# Mutating a nanobody against a DUF1330 protein

The target was a DUF1330 domain-containing protein from Steroidobacteraceae.

Target sequence: MTAYVVIIRNKTVEPKHFEKYFQLAPLAPAQKASFVAKNSEFEVLEGPPAETAVILSFPSMEDARAWYRSDEYQAAVAHRLKAADYRTLLIDGQINLPGA

Starting nanobody, numbered sequentially along the chain: QVQLVESGGGSVQAGGSLRLSCAASGSTLSEYLHAWFRQAPGKGREGVAVIGGSPVKGDAVKGRFTISQDNAKNTLYLQMNSLKPEDTAMYYCAASELGGPFPFLLNEEAYDYWGQGTQVTVSS

Computed backbone of the complex, before any changes:
């Protein structure tokens, strides 16, 4: 079942660290990720302000986990997290009934 | 308000070289992820090279194309050597906003700003 990664940048803190993130980020996909929303108009309807929001899709929860937790991506993401404050969620795209 | 303008395209015989330029305004090159893409007639856009630091990470043109930047001139370059007829395409400069999650750095969807393109034609 399709999995989604929701990435919210709350606030940029030290943008100089993005350069190293770009340098280390994987060039070709290890998994079949796609953008669902990127640089779209968005609005914070509730809660704290945010600078951007991005939604990725992956073929499965397993594919999304393999990407995020890979050594290659984790080396890159460490610099992204120094550059800005994020909230990132991985969500299974199937609807689960209670008690299933 | 980021603007990108490509130049340096033209016609060349196979085996020749060209250097493309991309002048950026409304931004500082080091603050964005930059790439070159190309689009041949009847095909989708294909990533050629990415720079956000070193090294260059393009597969389609391995060893023949070199991406670089001059931060003082706010200009991105693509040096293209040993050109082949299959390199004939419209070449685009692209930039991506800081801090995006980019599992596909050669994916056109990762890039927010695009130039109008410069035509490269390689004849046999």
């Amino acid at each position: 079942m399709t999995a989604y990664v929701v990435i919210i940048r709350n606030k940029t803190v030290e943008p100089k660290h993005f350069e190293k993130y770009f340098q280390l980020a994987p060039l070709a996909p290890a998994q079949k990720a796609s953008f669902v929303a990127k640089n779209s108009e968005f609005e914070v309807l509730e809660g704290p302000p945010a600078e951007t929001a991005v939604i990725l899709s992956f073929p499965s929860m397993e594919d999304a986990r393999a990407w995020y937790r890979s050594d290659e991506y984790q080396a890159a993401v460490a610099h992204r997290l120094k550059a800005a404050d994020y909230r990132t969620l991985l969500i299974d795209g199937q609807i689960n009934l209670p008690g299933a | 308000q980021v603007q990108l303008v490509e130049s340096g395209g033209g016609s060349v015989q196979a085996g020749g070289s060209l250097r493309l330029s991309c002048a950026a305004s409304g931004s500082t090159l080091s603050e964005y992820l930059h790439a070159w893409f190309r689009q041949a007639p009847g095909k989708g856009r294909e990533g050629v090279a990415v720079i956000g630091g070193s090294p260059v990470k393009g597969d389609a043109v391995k060893g023949r194309f070199t991406i670089s930047q001059d931060n003082a001139k706010n200009t991105l370059y693509l040096q293209m050597n040993s050109l082949k007829p299959e390199d004939t395409a419209m070449y685009y400069c692209a930039a991506s906003e800081l801090g995006g999650p980019f599992p596909f750095l050669l994916n056109e969807e990762a890039y927010d700003y695009w130039g109008q393109g410069t035509q490269v034609t390689v004849s046999s």

All structures and binding outcomes described here were predicted by computation rather than measured.

## 1. Proline 103 to tyrosine, phenylalanine 104 to valine

Mutating proline 103 to tyrosine and phenylalanine 104 to valine, both in the binder's CDR3 loop, lowered predicted affinity, so the starting design remained the parent. Pro103 had rested against target Ala33, Leu56 and Trp67, and Phe104 against target Pro29 and Ala33. The variant could not be placed reliably on the target, and neither mutation could be blamed individually.

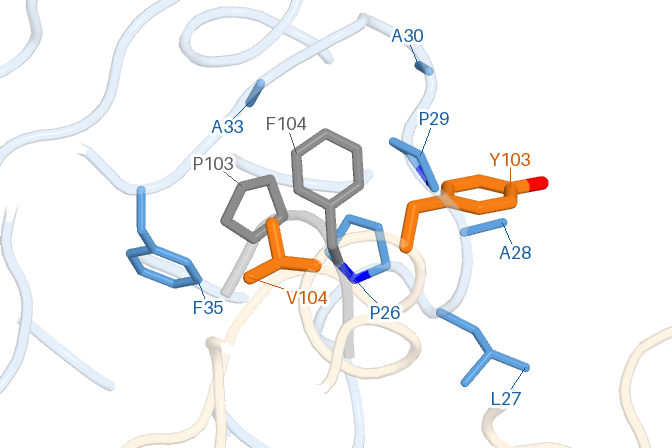
Binder Tyr103 and Val104 overlaid on the parent's pose near target Pro29, Ala33 and Phe35, with old side chains gray, new ones orange and target residues blue. Only one of the repeated predictions is pictured each time, with dashes for its possible hydrogen bonds; the text goes by what most predictions agree on, which may be fewer bonds.

## 2. Proline 101 to isoleucine

Changing proline 101 to isoleucine in CDR3 was favored by the calculation and gave a new parent. Isoleucine kept proline's contacts with target Ile7 and Val54 and also reached target Arg80. Its branched hydrocarbon may have filled this largely nonpolar site better. That apparently outweighed two losses: the backbone hydrogen bond from binder Gly99 to target Tyr86, and the packing of binder Phe102 against target Phe22.

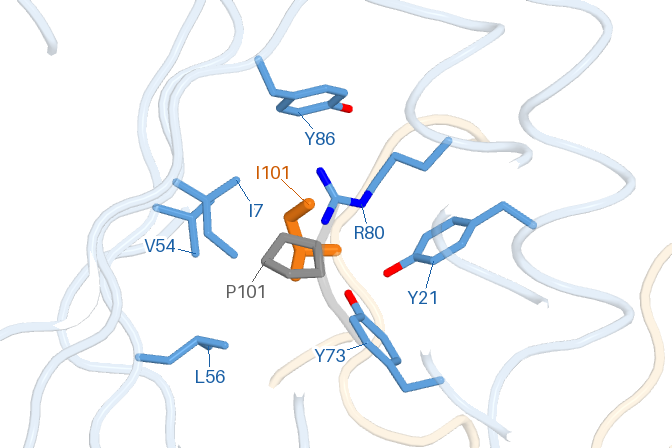
Proline 101 to isoleucine, among target Ile7, Val54, Arg80 and Tyr86.

## 3. Leucine 33 to valine

With leucine 33 mutated to valine in CDR1, predicted affinity rose, and the mutation was kept. Both side chains lay against target Phe22, so the contacts did not explain the preference for the shorter one.

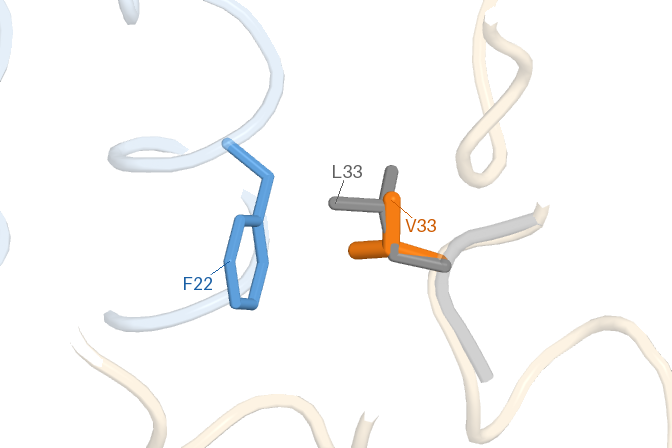
Leucine 33 to valine, beside target Phe22.

## 4. Alanine 110 to tryptophan

The mutation of alanine 110 to tryptophan in CDR3 was strongly disfavored and was discarded. Alanine had sat against target Phe35, whereas the variant had no dependable binding geometry. A site occupied by a methyl group probably lacked room for an indole ring.

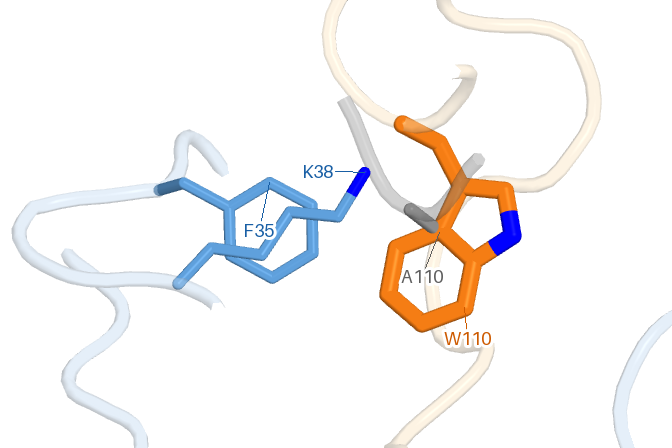
Alanine 110 to tryptophan, near target Phe35 and Lys38.

## 5. Glycine 52 to tyrosine

Taking glycine 52 to tyrosine in CDR2 reduced predicted affinity, and the parent stood. Glycine had only grazed target Gln23, while tyrosine met target Phe18, Glu19 and Phe22. The binder shifted, with its Ser54 now hydrogen bonding to target Glu19 and its Val56 reaching target Phe22.

However, binder Ile101 lost target Arg80, and binder Pro103 lost target Ala33 and Phe35. The new CDR2 contacts seemed to come at the expense of how well CDR3 was seated.

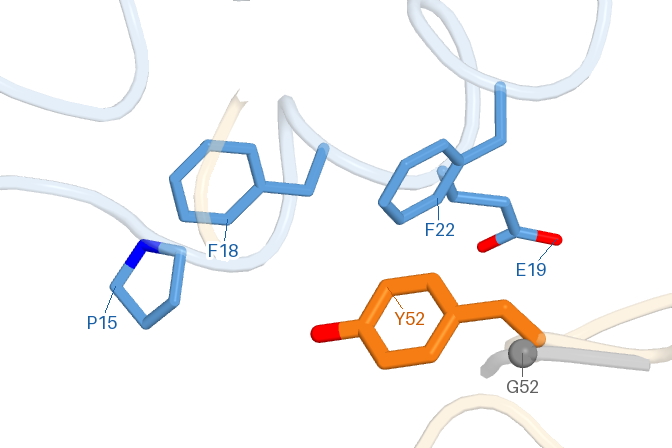
Glycine 52 to tyrosine near target Phe18, Glu19 and Phe22, with the parent overlaid on the new pose.

## 6. Phenylalanine 102 to tyrosine

Converting phenylalanine 102 to tyrosine in CDR3 raised predicted affinity, and this variant became the parent. Either ring lay against target Tyr21 and Phe22, with a backbone hydrogen bond to Tyr21. Elsewhere, binder Leu98 lost contact with target Phe22. The added hydroxyl had no evident partner, leaving the gain unexplained.

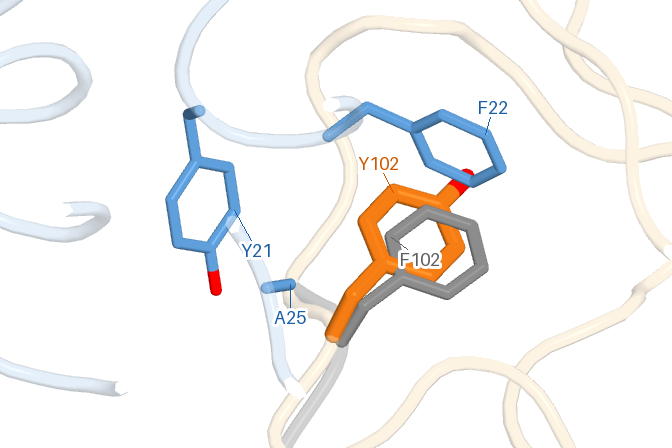
Phenylalanine 102 to tyrosine, alongside target Tyr21, Phe22 and Ala25.

## 7. Isoleucine 101 to phenylalanine, proline 103 to leucine

When isoleucine 101 to phenylalanine was paired with proline 103 to leucine, predicted affinity fell sharply, and the pair was dropped. Ile101 had contacted target Ile7, Val54 and Arg80. Pro103 had contacted target Ala33, Phe35, Leu56 and Trp67, with a backbone hydrogen bond to Trp67. No trustworthy complex emerged for the variant. Crowding was plausible because both side chains grew, but this step could not separate their effects.

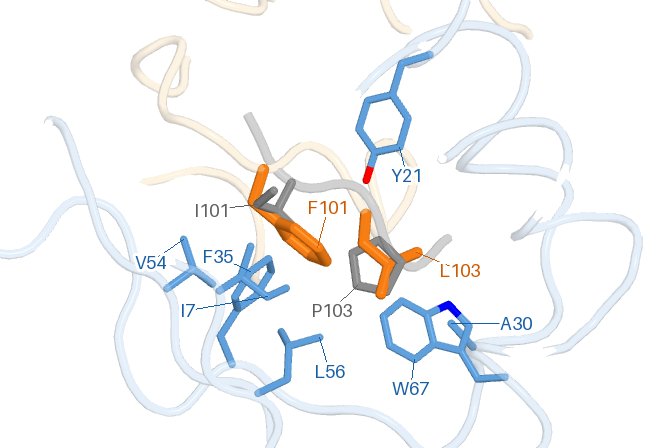
Isoleucine 101 to phenylalanine and proline 103 to leucine, near target Ile7, Val54, Leu56 and Trp67.

## 8. Serine 96 to valine, proline 103 to leucine

Serine 96 to valine together with proline 103 to leucine was favored, and both CDR3 mutations were carried forward. Position 96 only brushed target Lys38, before and after. Leu103 stayed against target Ala33, Phe35 and Leu56 but left Trp67, and its backbone now bonded to target Gln31.

Binder Glu97 gained a salt bridge to target Arg9, and binder Leu98 regained target Phe22. The backbone hydrogen bond to target Tyr21 passed from binder Tyr102 to Gly100, while binder Gly99 and Glu109 lost hydrogen bonds to target Arg9 and Phe35, respectively. Neither mutation could be credited alone, but the tolerance of Leu103 suggested that the trouble in step 7 involved Phe101.

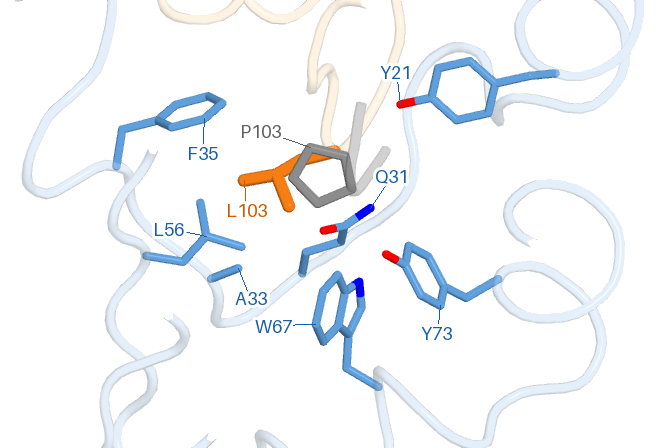
Proline 103 to leucine, among target Gln31, Ala33, Phe35, Leu56 and Trp67.

## 9. Positions 33, 98, 104 and 105

This step combined valine 33 to leucine, leucine 98 to phenylalanine, phenylalanine 104 to tyrosine and leucine 105 to tryptophan. The calculation strongly disfavored the set, and the parent was retained.

Binder Val33, Leu98 and Leu105 had all converged on target Phe22, while binder Phe104 lay along the target loop from Pro26 to Pro29. The variant's placement was too uncertain to interpret. Every mutation added bulk, which may have overfilled a closely fitted region.

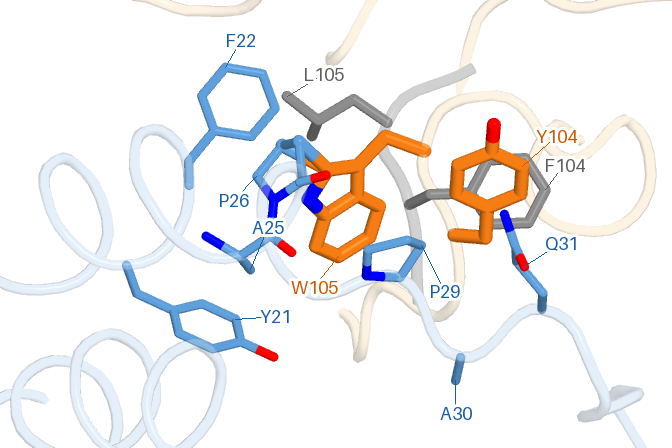
Leucine 105 to tryptophan and phenylalanine 104 to tyrosine, near target Phe22, Ala25, Pro26 and Pro29.

## 10. Valine 56 to serine

Mutating valine 56 to serine in CDR2 left predicted affinity about the same, so valine stayed. Neither residue made a persistent contact with the target, which probably explained why the change in polarity mattered little.

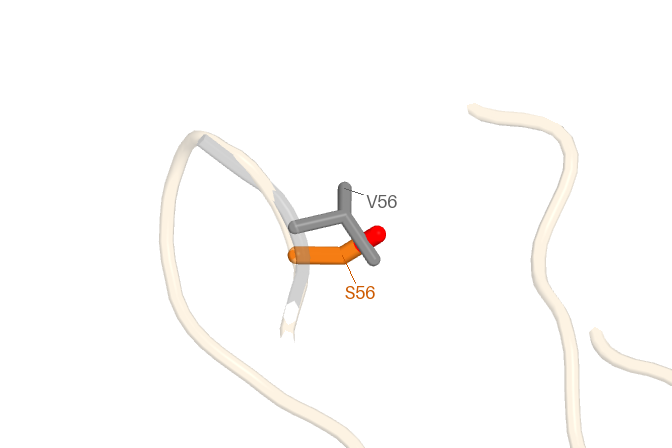
Valine 56 to serine, with no target residue near enough to draw.

## 11. Tyrosine 102 to aspartate

Changing tyrosine 102 to aspartate caused a large fall in predicted affinity and was not kept. The ring had covered target Tyr21, Phe22 and Ala25, whereas aspartate scarcely reached Phe22. Binder Phe104 picked up contacts, but the salt bridge to target Arg9 and hydrogen bonds to target Tyr21 and Gln31 disappeared. A short, charged side chain that is costly to remove from water was probably a poor match for this aromatic patch.

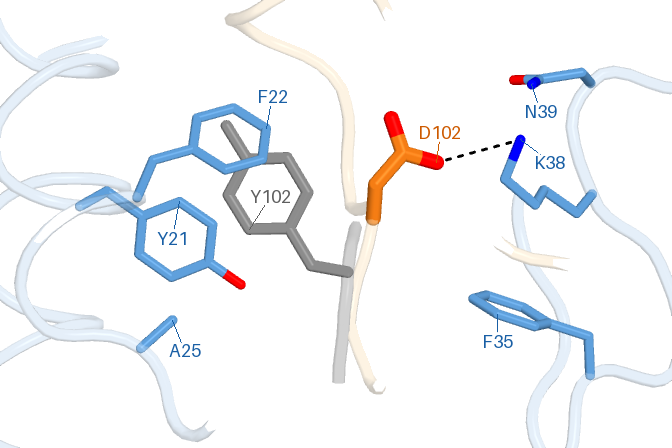
Tyrosine 102 to aspartate, beside target Tyr21, Phe22 and Ala25.

## 12. Leucine 106 to aspartate

Leucine 106 to aspartate, in CDR3, was heavily disfavored, leaving the parent unchanged. Leucine had held target Leu27 through both packing and a hydrogen bond between the backbones. Aspartate maintained neither, and neighboring contacts rearranged. The nonpolar side chain may have helped position the backbone, which would explain how a side-chain mutation removed a backbone bond.

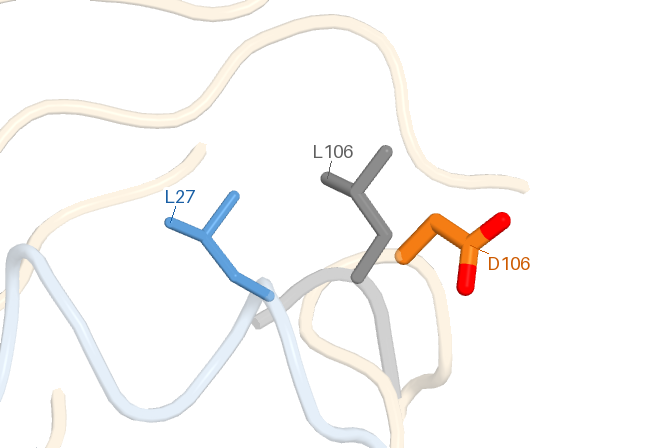
Leucine 106 to aspartate, next to target Leu27.

## 13. Positions 52, 104, 109 and 110

Glycine 52 to alanine, phenylalanine 104 to glycine, glutamate 109 to alanine and alanine 110 to threonine were introduced together. Predicted affinity rose, and all four entered the parent.

Ala52 settled against target Phe22, which glycine had hardly reached. Gly104 only skimmed the target loop where phenylalanine had rested. Ala109 kept the contact with target Phe35 and added a backbone hydrogen bond to target Lys38, while Thr110 preserved its position's bond to that lysine.

Binder Leu103 exchanged its hydrogen bond to target Gln31 for one to the backbone of target Ala30. Binder Lys57 gained a bond to the backbone of target Phe22 and contact with target Leu27. This step alone could not apportion the benefit.

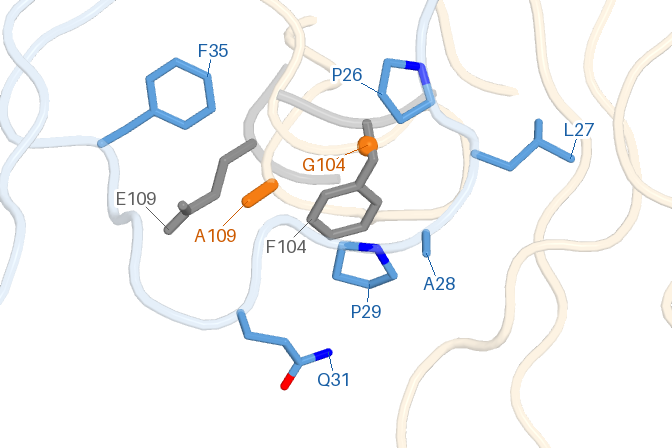
Phenylalanine 104 to glycine and glutamate 109 to alanine, with target Pro26 to Pro29, Gln31 and Phe35.

## 14. Leucine 103 to isoleucine

Switching leucine 103 to isoleucine made no appreciable difference to predicted affinity, and leucine was retained. Isoleucine kept the backbone bond to target Ala30 and the packing against target Ala33, Phe35 and Leu56. It gave up packing against target Ala30, Ser34 and Trp67, and binder Ala109 lost target Phe35. The contacts shared by the two isomers were apparently sufficient.

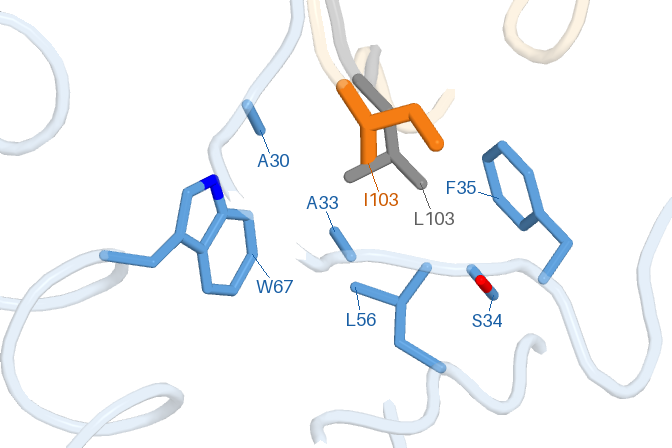
Leucine 103 to isoleucine, among target Ala30, Ala33, Phe35, Leu56 and Trp67.

## 15. Glycine 104 to phenylalanine

Reverting glycine 104 to phenylalanine was disfavored by the calculation, so glycine stayed. The ring again lay along target Pro26 to Pro29, but binder Leu103 lost its backbone bond to target Ala30 and its packing against target Ala30 and Trp67.

This isolated one mutation from step 13 and showed that glycine was preferred in this parent. Its small size or backbone freedom probably let the neighboring leucine sit closer to the target.

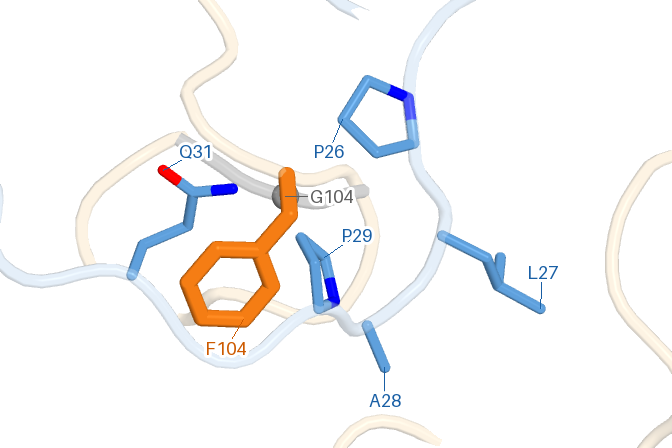
Glycine 104 to phenylalanine, along target Pro26, Leu27, Ala28 and Pro29.

## 16. Tyrosine 102 to phenylalanine, leucine 103 to isoleucine

Combining tyrosine 102 to phenylalanine with leucine 103 to isoleucine sent predicted affinity steeply down, and neither was adopted. Phe102 kept tyrosine's contacts and added target Pro26 and Tyr73, while Ile103 behaved as in step 14. In CDR2, binder Val50, Ala52 and Lys57 lost their interactions with target Phe22, although new ones formed with target Gln23.

Since Ile103 alone had been neutral, the loss of the hydroxyl was the likelier cause, either by itself or in combination. That reading agreed with step 6.

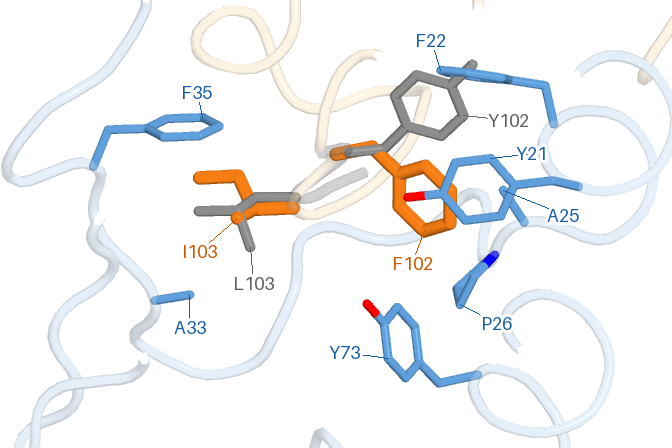
Tyrosine 102 to phenylalanine and leucine 103 to isoleucine, near target Tyr21, Phe22, Phe35 and Tyr73.

## 17. Positions 52, 98, 104 and 109

The mutations here were alanine 52 to leucine, leucine 98 to isoleucine, glycine 104 to alanine and alanine 109 to tyrosine. Together they were strongly disfavored, and the parent was kept.

Leu52 still met target Phe22, but Ile98 lost it and retained only target Phe18. Ala104 touched target Ala28 and Pro29, and Tyr109 kept target Phe35 without the backbone bond to target Lys38. Binder Lys57 also lost its hydrogen bonds to the backbone of target Phe22, Gln23 and Ala25. These lost bonds may have driven the fall, though no single mutation could be held responsible.

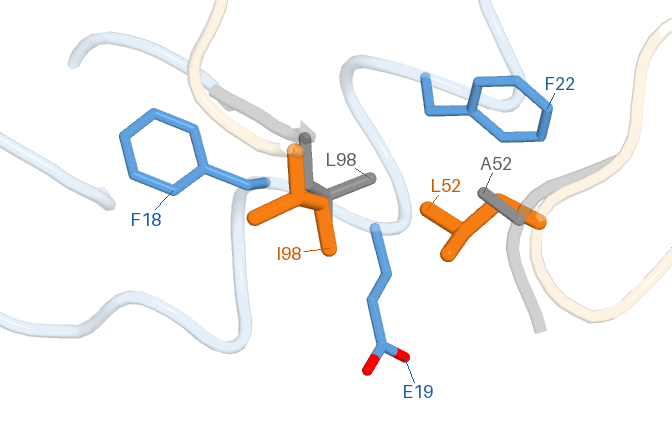
Leucine 98 to isoleucine and alanine 52 to leucine, beside target Phe18, Glu19 and Phe22.

## The resulting design

The best design was the one made in step 13. Its predicted affinity was far above that of the starting nanobody, and its interface was modelled with confidence. It differed from the start by Val33, Ala52, Val96, Ile101, Tyr102, Leu103, Gly104, Ala109 and Thr110.

Its sequence: QVQLVESGGGSVQAGGSLRLSCAASGSTLSEYVHAWFRQAPGKGREGVAVIAGSPVKGDAVKGRFTISQDNAKNTLYLQMNSLKPEDTAMYYCAAVELGGIYLGLLNEATYDYWGQGTQVTVSS

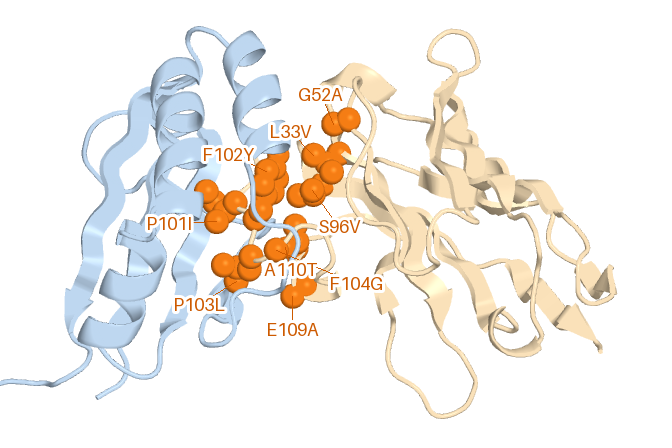
The whole complex, with the target pale blue, the binder pale orange and side chains that differ from the start as orange spheres.

## What this target wanted from a binder

The predictions favored an interface carried mainly by a nonpolar stretch of CDR3. They preferred isoleucine at 101 against target Ile7 and Val54, and tyrosine at 102 against target Tyr21 and Phe22. Leucine or isoleucine suited 103, facing target Ala33, Phe35 and Leu56, with glycine beside it at 104. Binder Leu105 and Leu106 held the loop around target Leu27 through packing and backbone hydrogen bonds.

Around target Phe22, the favored design used modest aliphatic side chains: binder Val33, Val50, Ala52 and Leu98. Small residues at 109 and 110 bonded through their backbones to target Lys38. Binder Glu97 and Asp112 formed salt bridges with target Arg9 and Lys38, respectively, and binder Lys57 bonded to the target backbone, although none of these three was tested by mutation.

The predictions argued against aspartate at 102 or 106, tyrosine at 52, tryptophan at 110, and enlarging several closely packed side chains at once. They also disfavored mutations that gained local contacts while loosening the hold of CDR3 or the packing around target Phe22.